The target is an MPN domain-containing protein from Chloroflexota.

Target sequence: MKISRRELLLIKQHAEFETPNECCGILGGKNNQVKNVYQIDNVVASPTRYLMDPEQQLKATLDLENRGLEIIGFYHSHTNSEAYPSSTDVRMAVQSGWLDILYILISVKDSEVKAYKIESNGEIIEQDVIICDD

Starting nanobody, numbered sequentially along the chain: QVQLVESGGGLVRPGGSLRLSCAASGSISSFLFMGWYRQAPGKQRELVARISIGGSTNYADSVKGRFTISRDNAKNAVYLQMNSLKPEDTAVYYCNAGGDIFGEDSYWGQGTQVTVSS

Backbone model:
């Protein structure tokens, strides 16, 4: 995954601001390069779960499409655990069919950001996070 | 109450074509995503294709170049044109529609059988 320092900071600040609740969002881009970050409200307001606001999902999807971008990833935070997909995260990825896409985890506890791909069999493959200055 | 009704399944020879249709009834809301999943016997349900309200598409690798998804937002309808069908495409095909990217609170059709056999 290629991401700018500014984009990475937006994700980290979102995770810190929403503590103790999980934050979530959508990454728009091309060719594994993030071009826009869409911060989305977590409508369940929970430290252990997230559900993206439906209206904000719609607005983000229309905006990225109007910019000629694709959904290339999703992010969410873990407030009290490591930056690694939970069993629930894996199930959501496999059942929804959002495969070959970036799953970015922010651990608030560990101050850590990691990127993963989740395969159809549930296998979790860590991806490099490459800082690309704009 | 929203109901999704699929049609267009059937038996076809390898290399043949089918067109699946799905329409939502009882809903006045536009769906962020509509799409098709399939489930073969003994396998997990898998995404075949999805299309956003704005027309962006996503396809499983196994169907790229052979299948084309389209939608009619005014009718809340989604279509799957399936060309160059293979025995591996044999499955029950399910229509799906919802406002959540991960399928929370989404609606599912009852399924339509597609069988590709010599």
């Amino acid at each position: 995954m290629k991401i700018s320092r500014r984009e990475l900071l937006l994700i980290k600040q979102h995770a810190e601001f929403e503590t103790p609740n999980e934050c979530c969002g959508i990454l728009g881009g091309k060719n594994n390069q993030v071009k826009n970050v869409y911060q989305i409200d977590n409508v369940v307001a929970s430290p252990t779960r997230y559900l993206m606001d439906p209206e904000q999902q719609l607005k983000a999807t229309l905006d990225l499409e109007n910019r000629g971008l694709e959904i290339i990833g999703f992010y969410h935070s873990h407030t009290n655990s490591e930056a690694y997909p939970s069993s629930t995260d894996v199930r959501m990825a496999v059942q929804s069919g959002w495969l070959d896409i970036l799953y970015i985890l922010i651990s608030v506890k560990d101050s850590e950001v990691k990127a993963y791909k989740i395969e159809s069999n549930g296998e979790i493959i860590e991806q490099d996070v490459i800082i690309c200055d704009d | 109450q929203v109901q999704l009704v699929e049609s267009g399944g059937g038996l076809v020879r390898p290399g043949g074509s089918l067109r699946l249709s799905c329409a939502a009834s009882g809903s006045i809301s536009s769906f962020l995503f509509m799409g098709w999943y399939r489930q073969a016997p003994g396998k997990q349900r898998e995404l075949v294709a999805r299309i956003s309200i704005g027309g962006s598409t996503n396809y499983a690798d196994s169907v790229k170049g052979r299948f084309t998804i389209s939608r009619d937002n005014a009718k809340n309808a989604v279509y799957l044109q399936m060309n160059s069908l293979k025995p591996e495409d044999t499955a029950v095909y399910y229509c799906n529609a919802g406002g959540d990217i991960f399928g929370e609170d989404s609606y599912w059709g009852q399924g339509t059988q597609v069988t590709v056999s010599s």

All structures and changes in binding here are computed, not measured.

## Variant 1

Problem: The binder's Leu32, in CDR1, packs against the target's helical Gln57, Leu58 and Thr61. What does L32M do?

Solution: Predicted affinity falls sharply. No reliable binding pose emerges, so contacts cannot explain the loss.

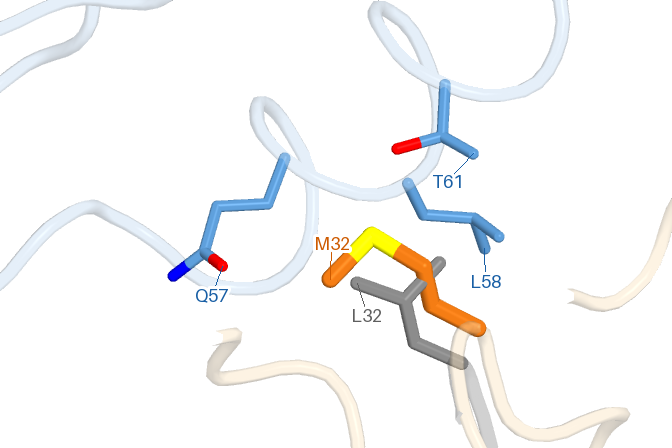
L32M beside target Gln57, Leu58 and Thr61, with the old side chain gray, the new one orange and target residues blue. Here and below, any dashes link polar atoms that lie close in one sampled model; the text goes by what most predictions agree on, which may be fewer bonds.

## Variant 2

Problem: The binder's Phe33 rests on target Trp98, and its CDR2 Ile53 on target Leu58 and Leu62. How does F33L/I53V fare?

Solution: Predicted binding is greatly reduced, and the pose is uncertain. Shrinking both hydrophobic side chains may loosen the packing.

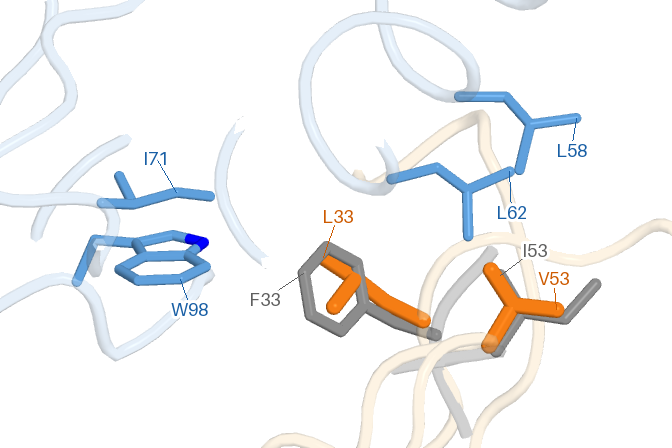
F33L/I53V laid onto the earlier pose, with target Leu58, Leu62, Ile71 and Trp98.

## Variant 3

Problem: The binder's Asn58 (CDR2) has no lasting contact, and its Gly99 (CDR3) grazes target Pro54 and Gln57. What follows from N58K/G99L?

Solution: Predicted affinity rises, and both edits are kept. Lys58 forms salt bridges with target Glu70 and Asp100, while Leu99 finds no steady partner. The binder's Phe33 also gains target Thr61 and Ile71. Charge pairing is a plausible cause, though neither edit is tested alone.

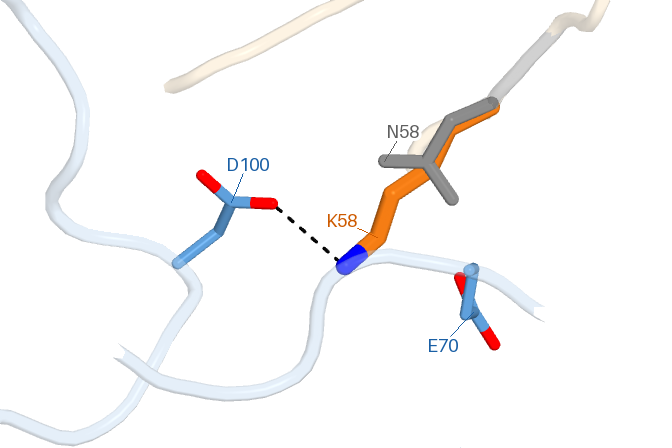
N58K with target Glu70 and Asp100, the old binder laid onto the new pose.

## Variant 4

Problem: The binder's Phe33 now touches target Thr61, Ile71 and Trp98, and its Ser56 lies against target Glu65. Does F33Y/S56R help?

Solution: Predicted binding is reduced. Both new residues keep the same partners, but Arg56 forms no salt bridge, and the binder's Ile101 loses target Met52. The added bulk may disturb the fit.

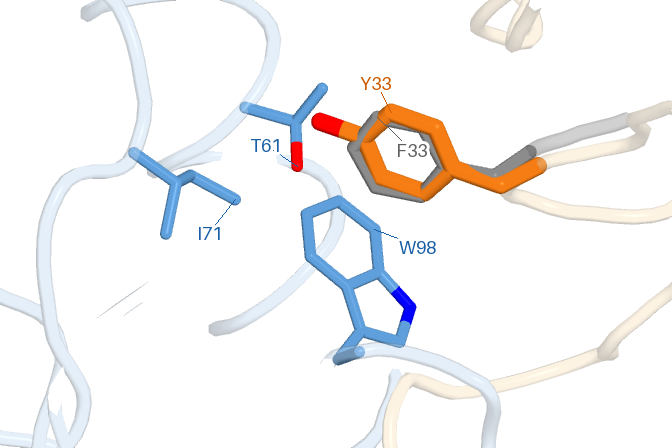
F33Y with target Thr61, Ile71 and Trp98.

## Variant 5

Problem: The binder's Ser56 meets target Glu65, and its Asn96 brushes target Ser96. What about S56T/N96T?

Solution: Predicted affinity falls. Thr56 still meets Glu65, Thr96 has no stable contact, and the binder's Arg45 loses a hydrogen bond to the backbone of target Val94. These small shifts leave the cause unclear.

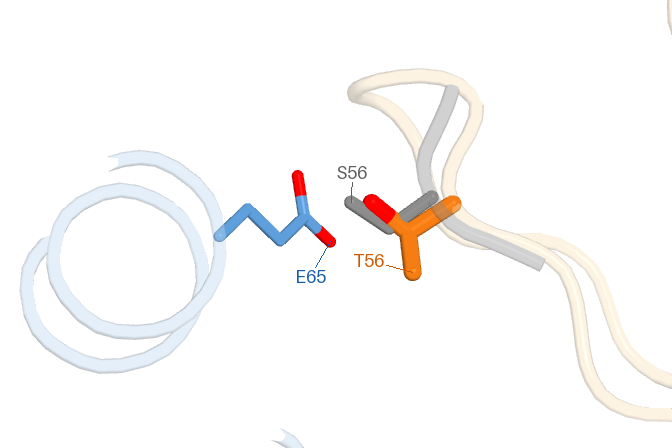
S56T with target Glu65.

## Variant 6

Problem: In the best design so far, the binder's Glu104, in CDR3, has no persistent target contact. Does E104P matter?

Solution: Predicted binding is improved, and the edit stays. Pro104 makes no steady contact either, so contacts do not explain the gain. Proline may stiffen the loop, or removing the charge may help.

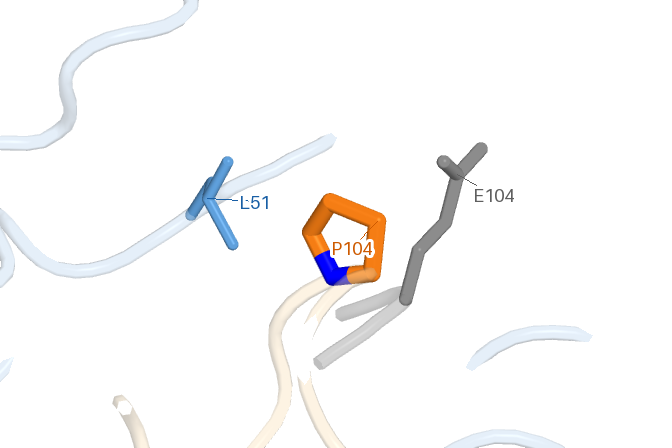
E104P near target Leu51.

## Variant 7

Problem: The binder's Lys58 pairs with target Glu70 and Asp100, while its own Asp100 skims target Pro54 and Gln57. What does K58R/D100G bring?

Solution: Predicted affinity falls. Arg58 keeps both salt bridges, and Gly100 only grazes Gln57. Glycine may make CDR3 too flexible, though arginine could also be responsible.

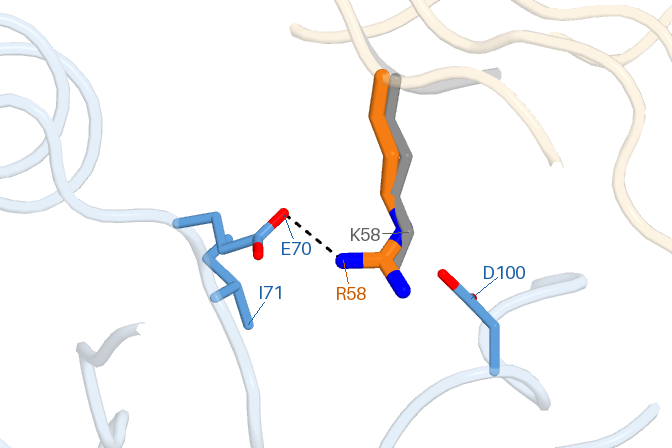
K58R with target Glu70, Ile71 and Asp100.

## Variant 8

Problem: The binder's Phe102, in CDR3, sits among target Met52, Phe74, Met92, Ser96 and Tyr103, while its Pro104 has no regular partner. How does F102Y/P104A compare?

Solution: Predicted binding is reduced. Tyr102 hydrogen-bonds to the backbone of target Asp89 and Ala93 but loses Met52, and Ala104 brushes target Leu51 and Met92. The new bonds may not repay burying a hydroxyl, and the helpful proline is gone.

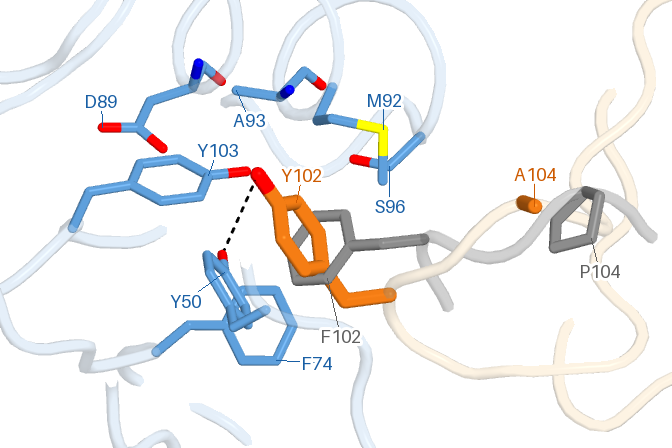
F102Y/P104A with target Tyr50, Phe74, Asp89, Met92, Ala93 and Tyr103.

## Variant 9

Problem: The binder's Asn96 lightly touches target Ser96, and its Pro104 lacks a steady contact. What happens with N96E/P104I?

Solution: Predicted affinity falls steeply. Glu96 finds no partner, Ile104 grazes target Leu51 and Met92, and the binder's Phe33 loses target Thr61 and Ile71. An unpaired charge and the missing proline could both unsettle the loop.

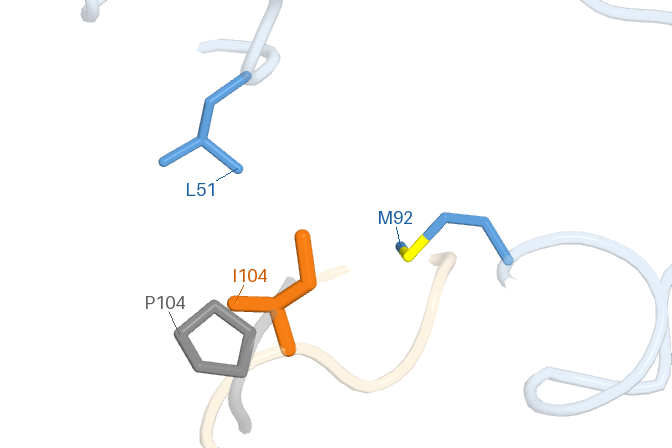
P104I with target Leu51 and Met92.

## Variant 10

Problem: The binder's Phe33 contacts target Thr61, Ile71 and Trp98, and its Phe102 occupies the pocket around target Phe74 and Met92. What is the effect of F33L/F102Q?

Solution: Predicted binding is greatly reduced. Leu33 retains only Trp98, and Gln102 loses target Met92, Ser96 and Tyr103. A smaller side chain and a polar one probably suit these hydrophobic surfaces poorly.

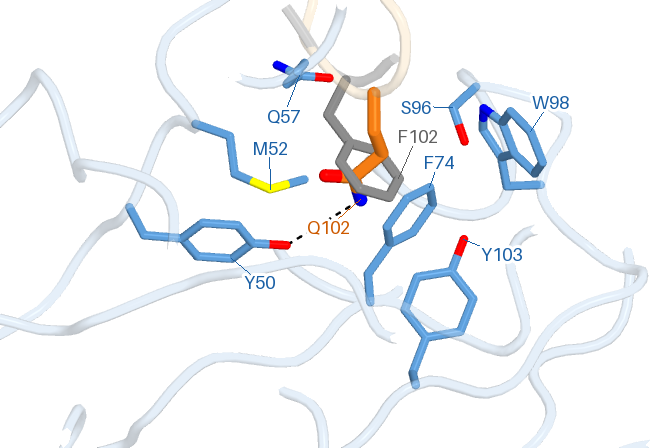
F102Q with target Tyr50, Met52, Gln57, Phe74, Trp98 and Tyr103.

## Variant 11

Problem: The binder's Leu32 lies on target Gln57, Leu58 and Thr61, and its CDR2 Gly54 skims target Leu62 and Glu65. Where does L32S/G54N lead?

Solution: Predicted binding is essentially unchanged, and the edits are not kept. Ser32 gives up the packing, while Asn54 hydrogen-bonds to Glu65. The two effects may cancel.

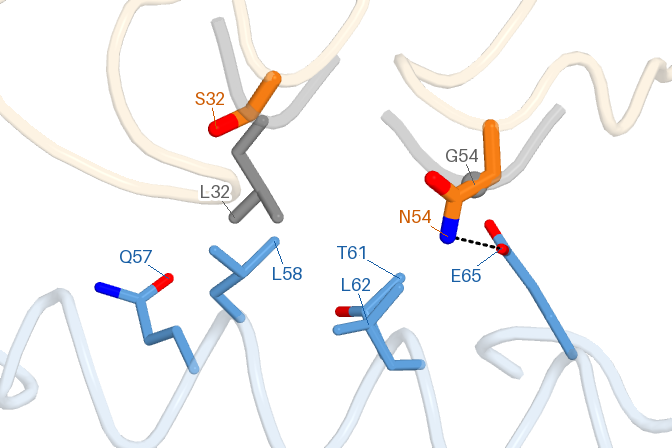
L32S/G54N with target Gln57, Leu58, Thr61, Leu62 and Glu65.

## Variant 12

Problem: The binder's Phe102 fills the pocket lined by target Met52 and Phe74, and its Gly103 brushes target Leu51. How does F102Y/G103D perform?

Solution: Predicted affinity falls markedly. Tyr102 hydrogen-bonds to target Tyr50 and the Asp89 backbone but again loses Met52, and Asp103 just reaches target Ser96. Replacing glycine may strain the loop while adding an unpaired charge.

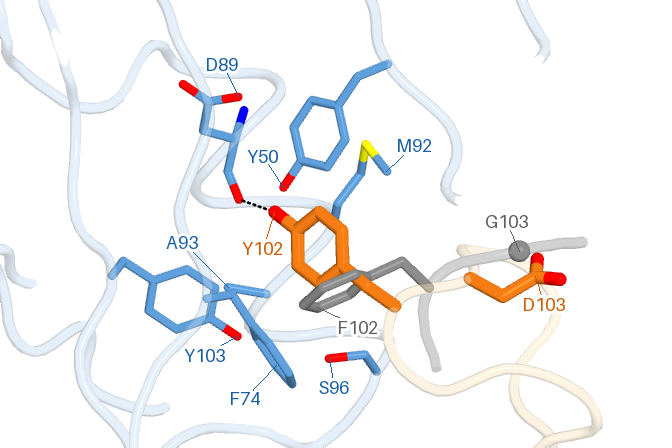
F102Y/G103D with target Tyr50, Phe74, Asp89, Met92, Ser96 and Tyr103.

## Variant 13

Problem: In CDR3, the binder's Gly98 has no lasting contact, and its Asp100 grazes target Pro54 and Gln57. What does G98Q/D100S do?

Solution: Predicted binding is improved, making this the best design so far. Gln98 hydrogen-bonds to target Trp98 and the backbone of target Ser96, and Ser100 settles against Pro54. The binder's Phe102 also gains Trp98. Together the edits probably seat CDR3 more snugly.

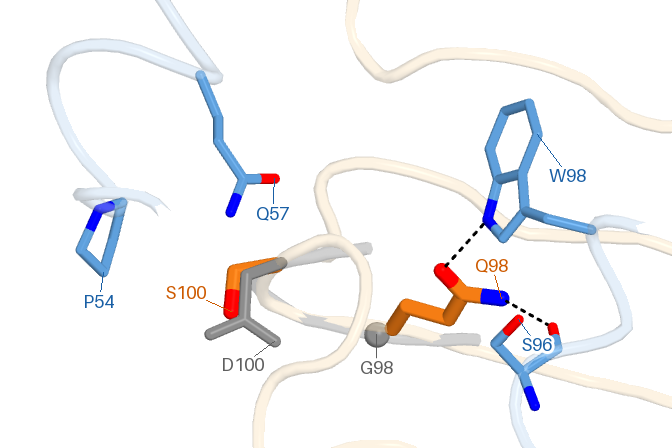
G98Q/D100S with target Pro54, Gln57, Ser96 and Trp98.

## Variant 14

Problem: The binder's Ser52 hydrogen-bonds to target Glu65, and its Gly54 lies close to target Leu62 and Glu65. What comes of S52H/G54D?

Solution: Predicted affinity falls sharply, with no dependable pose. Histidine might crowd the site, and aspartate might repel Glu65.

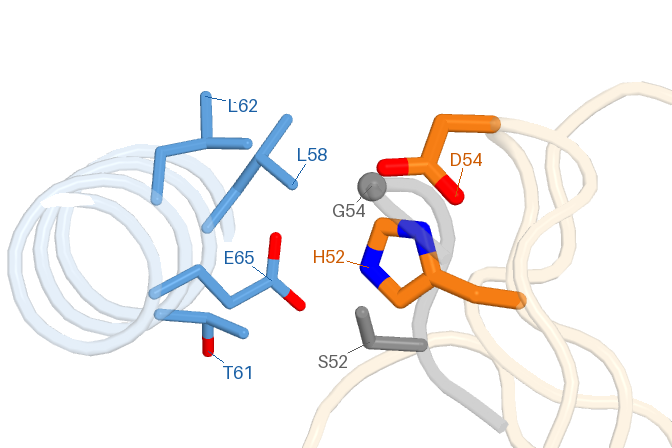
S52H/G54D with target Leu58, Thr61, Leu62 and Glu65.

## Variant 15

Problem: The binder's Leu32 contacts target Gln57, Leu58 and Thr61, and its Ser100 contacts target Pro54. Does L32I/S100R change anything?

Solution: Predicted binding is reduced. Both positions keep their partners, but the binder's Arg50 loses its bond to the backbone of target Gly97, and its Ile101 loses target Met52. The altered shapes may nudge neighbouring residues out of place.

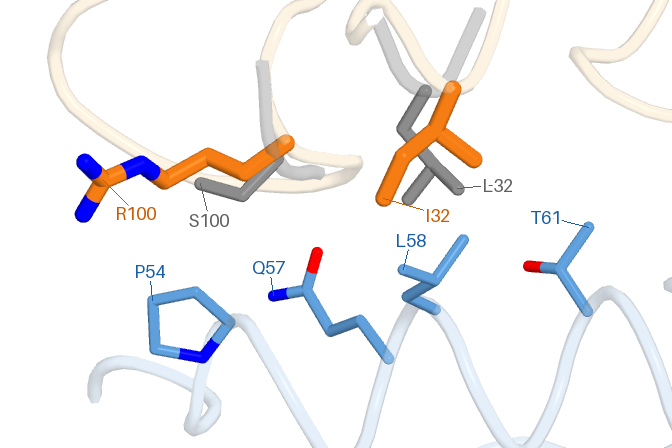
L32I/S100R with target Pro54, Gln57, Leu58 and Thr61.

## Variant 16

Problem: The binder's Phe33 spans target Thr61, Ile71 and Trp98, while its Gly55 makes no steady contact. How does F33S/G55I turn out?

Solution: Predicted affinity falls a long way. Neither new residue holds a contact, and the binder's Leu32 loses target Gln57 and Thr61. Removing the ring probably leaves a gap, and isoleucine may distort CDR2.

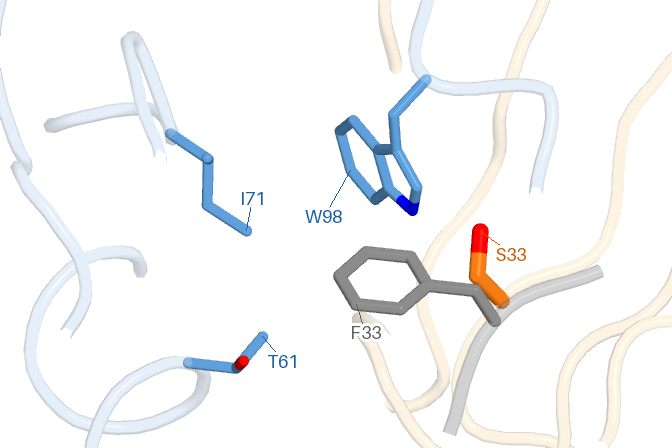
F33S with target Thr61, Ile71 and Trp98.

## Variant 17

Problem: The binder's Gly54 brushes target Leu62 and Glu65, and its Phe102 touches target Tyr50, Met52, Phe74, Met92, Ser96, Trp98 and Tyr103. What does G54Y/F102M yield?

Solution: Predicted binding is about unchanged, and neither edit is retained. Tyr54 packs against target Thr61, Leu62 and Glu65 and hydrogen-bonds to the target's Leu58 backbone, while Met102 keeps only Met92, Ser96 and Tyr103. The gain along the helix may offset the emptier pocket.

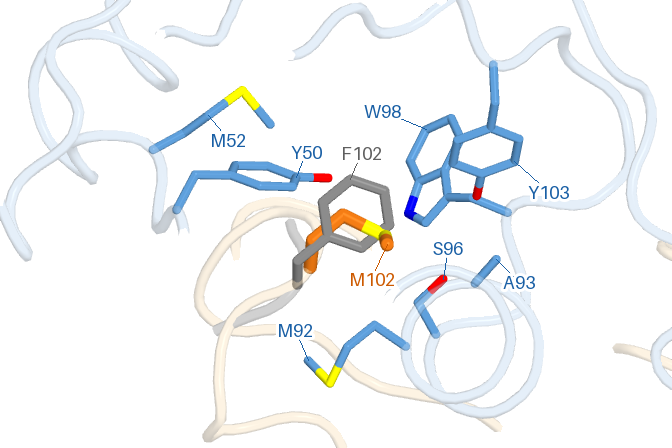
F102M with target Tyr50, Met52, Met92, Ser96, Trp98 and Tyr103.

## What the target wants

The best design overall is variant 13, carrying N58K/G98Q/G99L/D100S/E104P. Its predicted binding is greatly improved over the start, and its interface is modelled with confidence.

Final sequence: QVQLVESGGGLVRPGGSLRLSCAASGSISSFLFMGWYRQAPGKQRELVARISIGGSTKYADSVKGRFTISRDNAKNAVYLQMNSLKPEDTAVYYCNAQLSIFGPDSYWGQGTQVTVSS

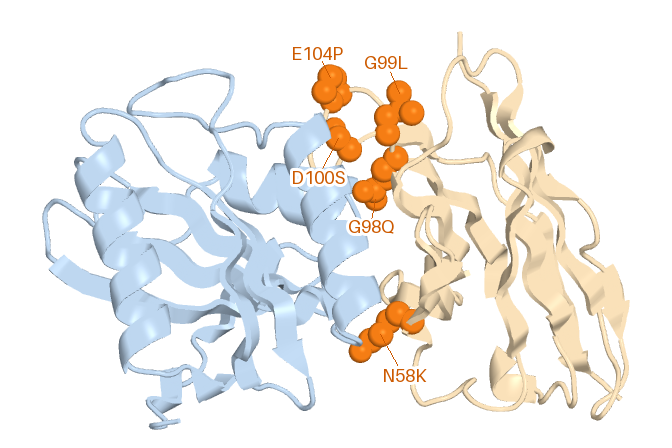
The final complex, with the target pale blue, the binder pale orange and side chains that differ from the start as orange spheres.

The predictions favor a hydrophobic centre, with the binder's Ile101 and Phe102 against target Met52, Phe74 and Trp98, and its Phe33 across target Thr61, Ile71 and Trp98. Leucine suits binder position 32, although serine is tolerated alongside Asn54.

Around that centre, they favor the binder's Lys58 facing target Glu70 and Asp100, its Ser52 bonding to target Glu65, its Gln98 bonding to target Ser96 and Trp98, and a small Ser100 against target Pro54. Proline at binder position 104 helps without a steady contact.

They disfavor designs that replace the binder's Phe33 or Pro104, put polar groups at its position 102, or add acidic residues at its positions 54, 96 or 103. All of these changes came paired with other edits, so their individual costs remain uncertain.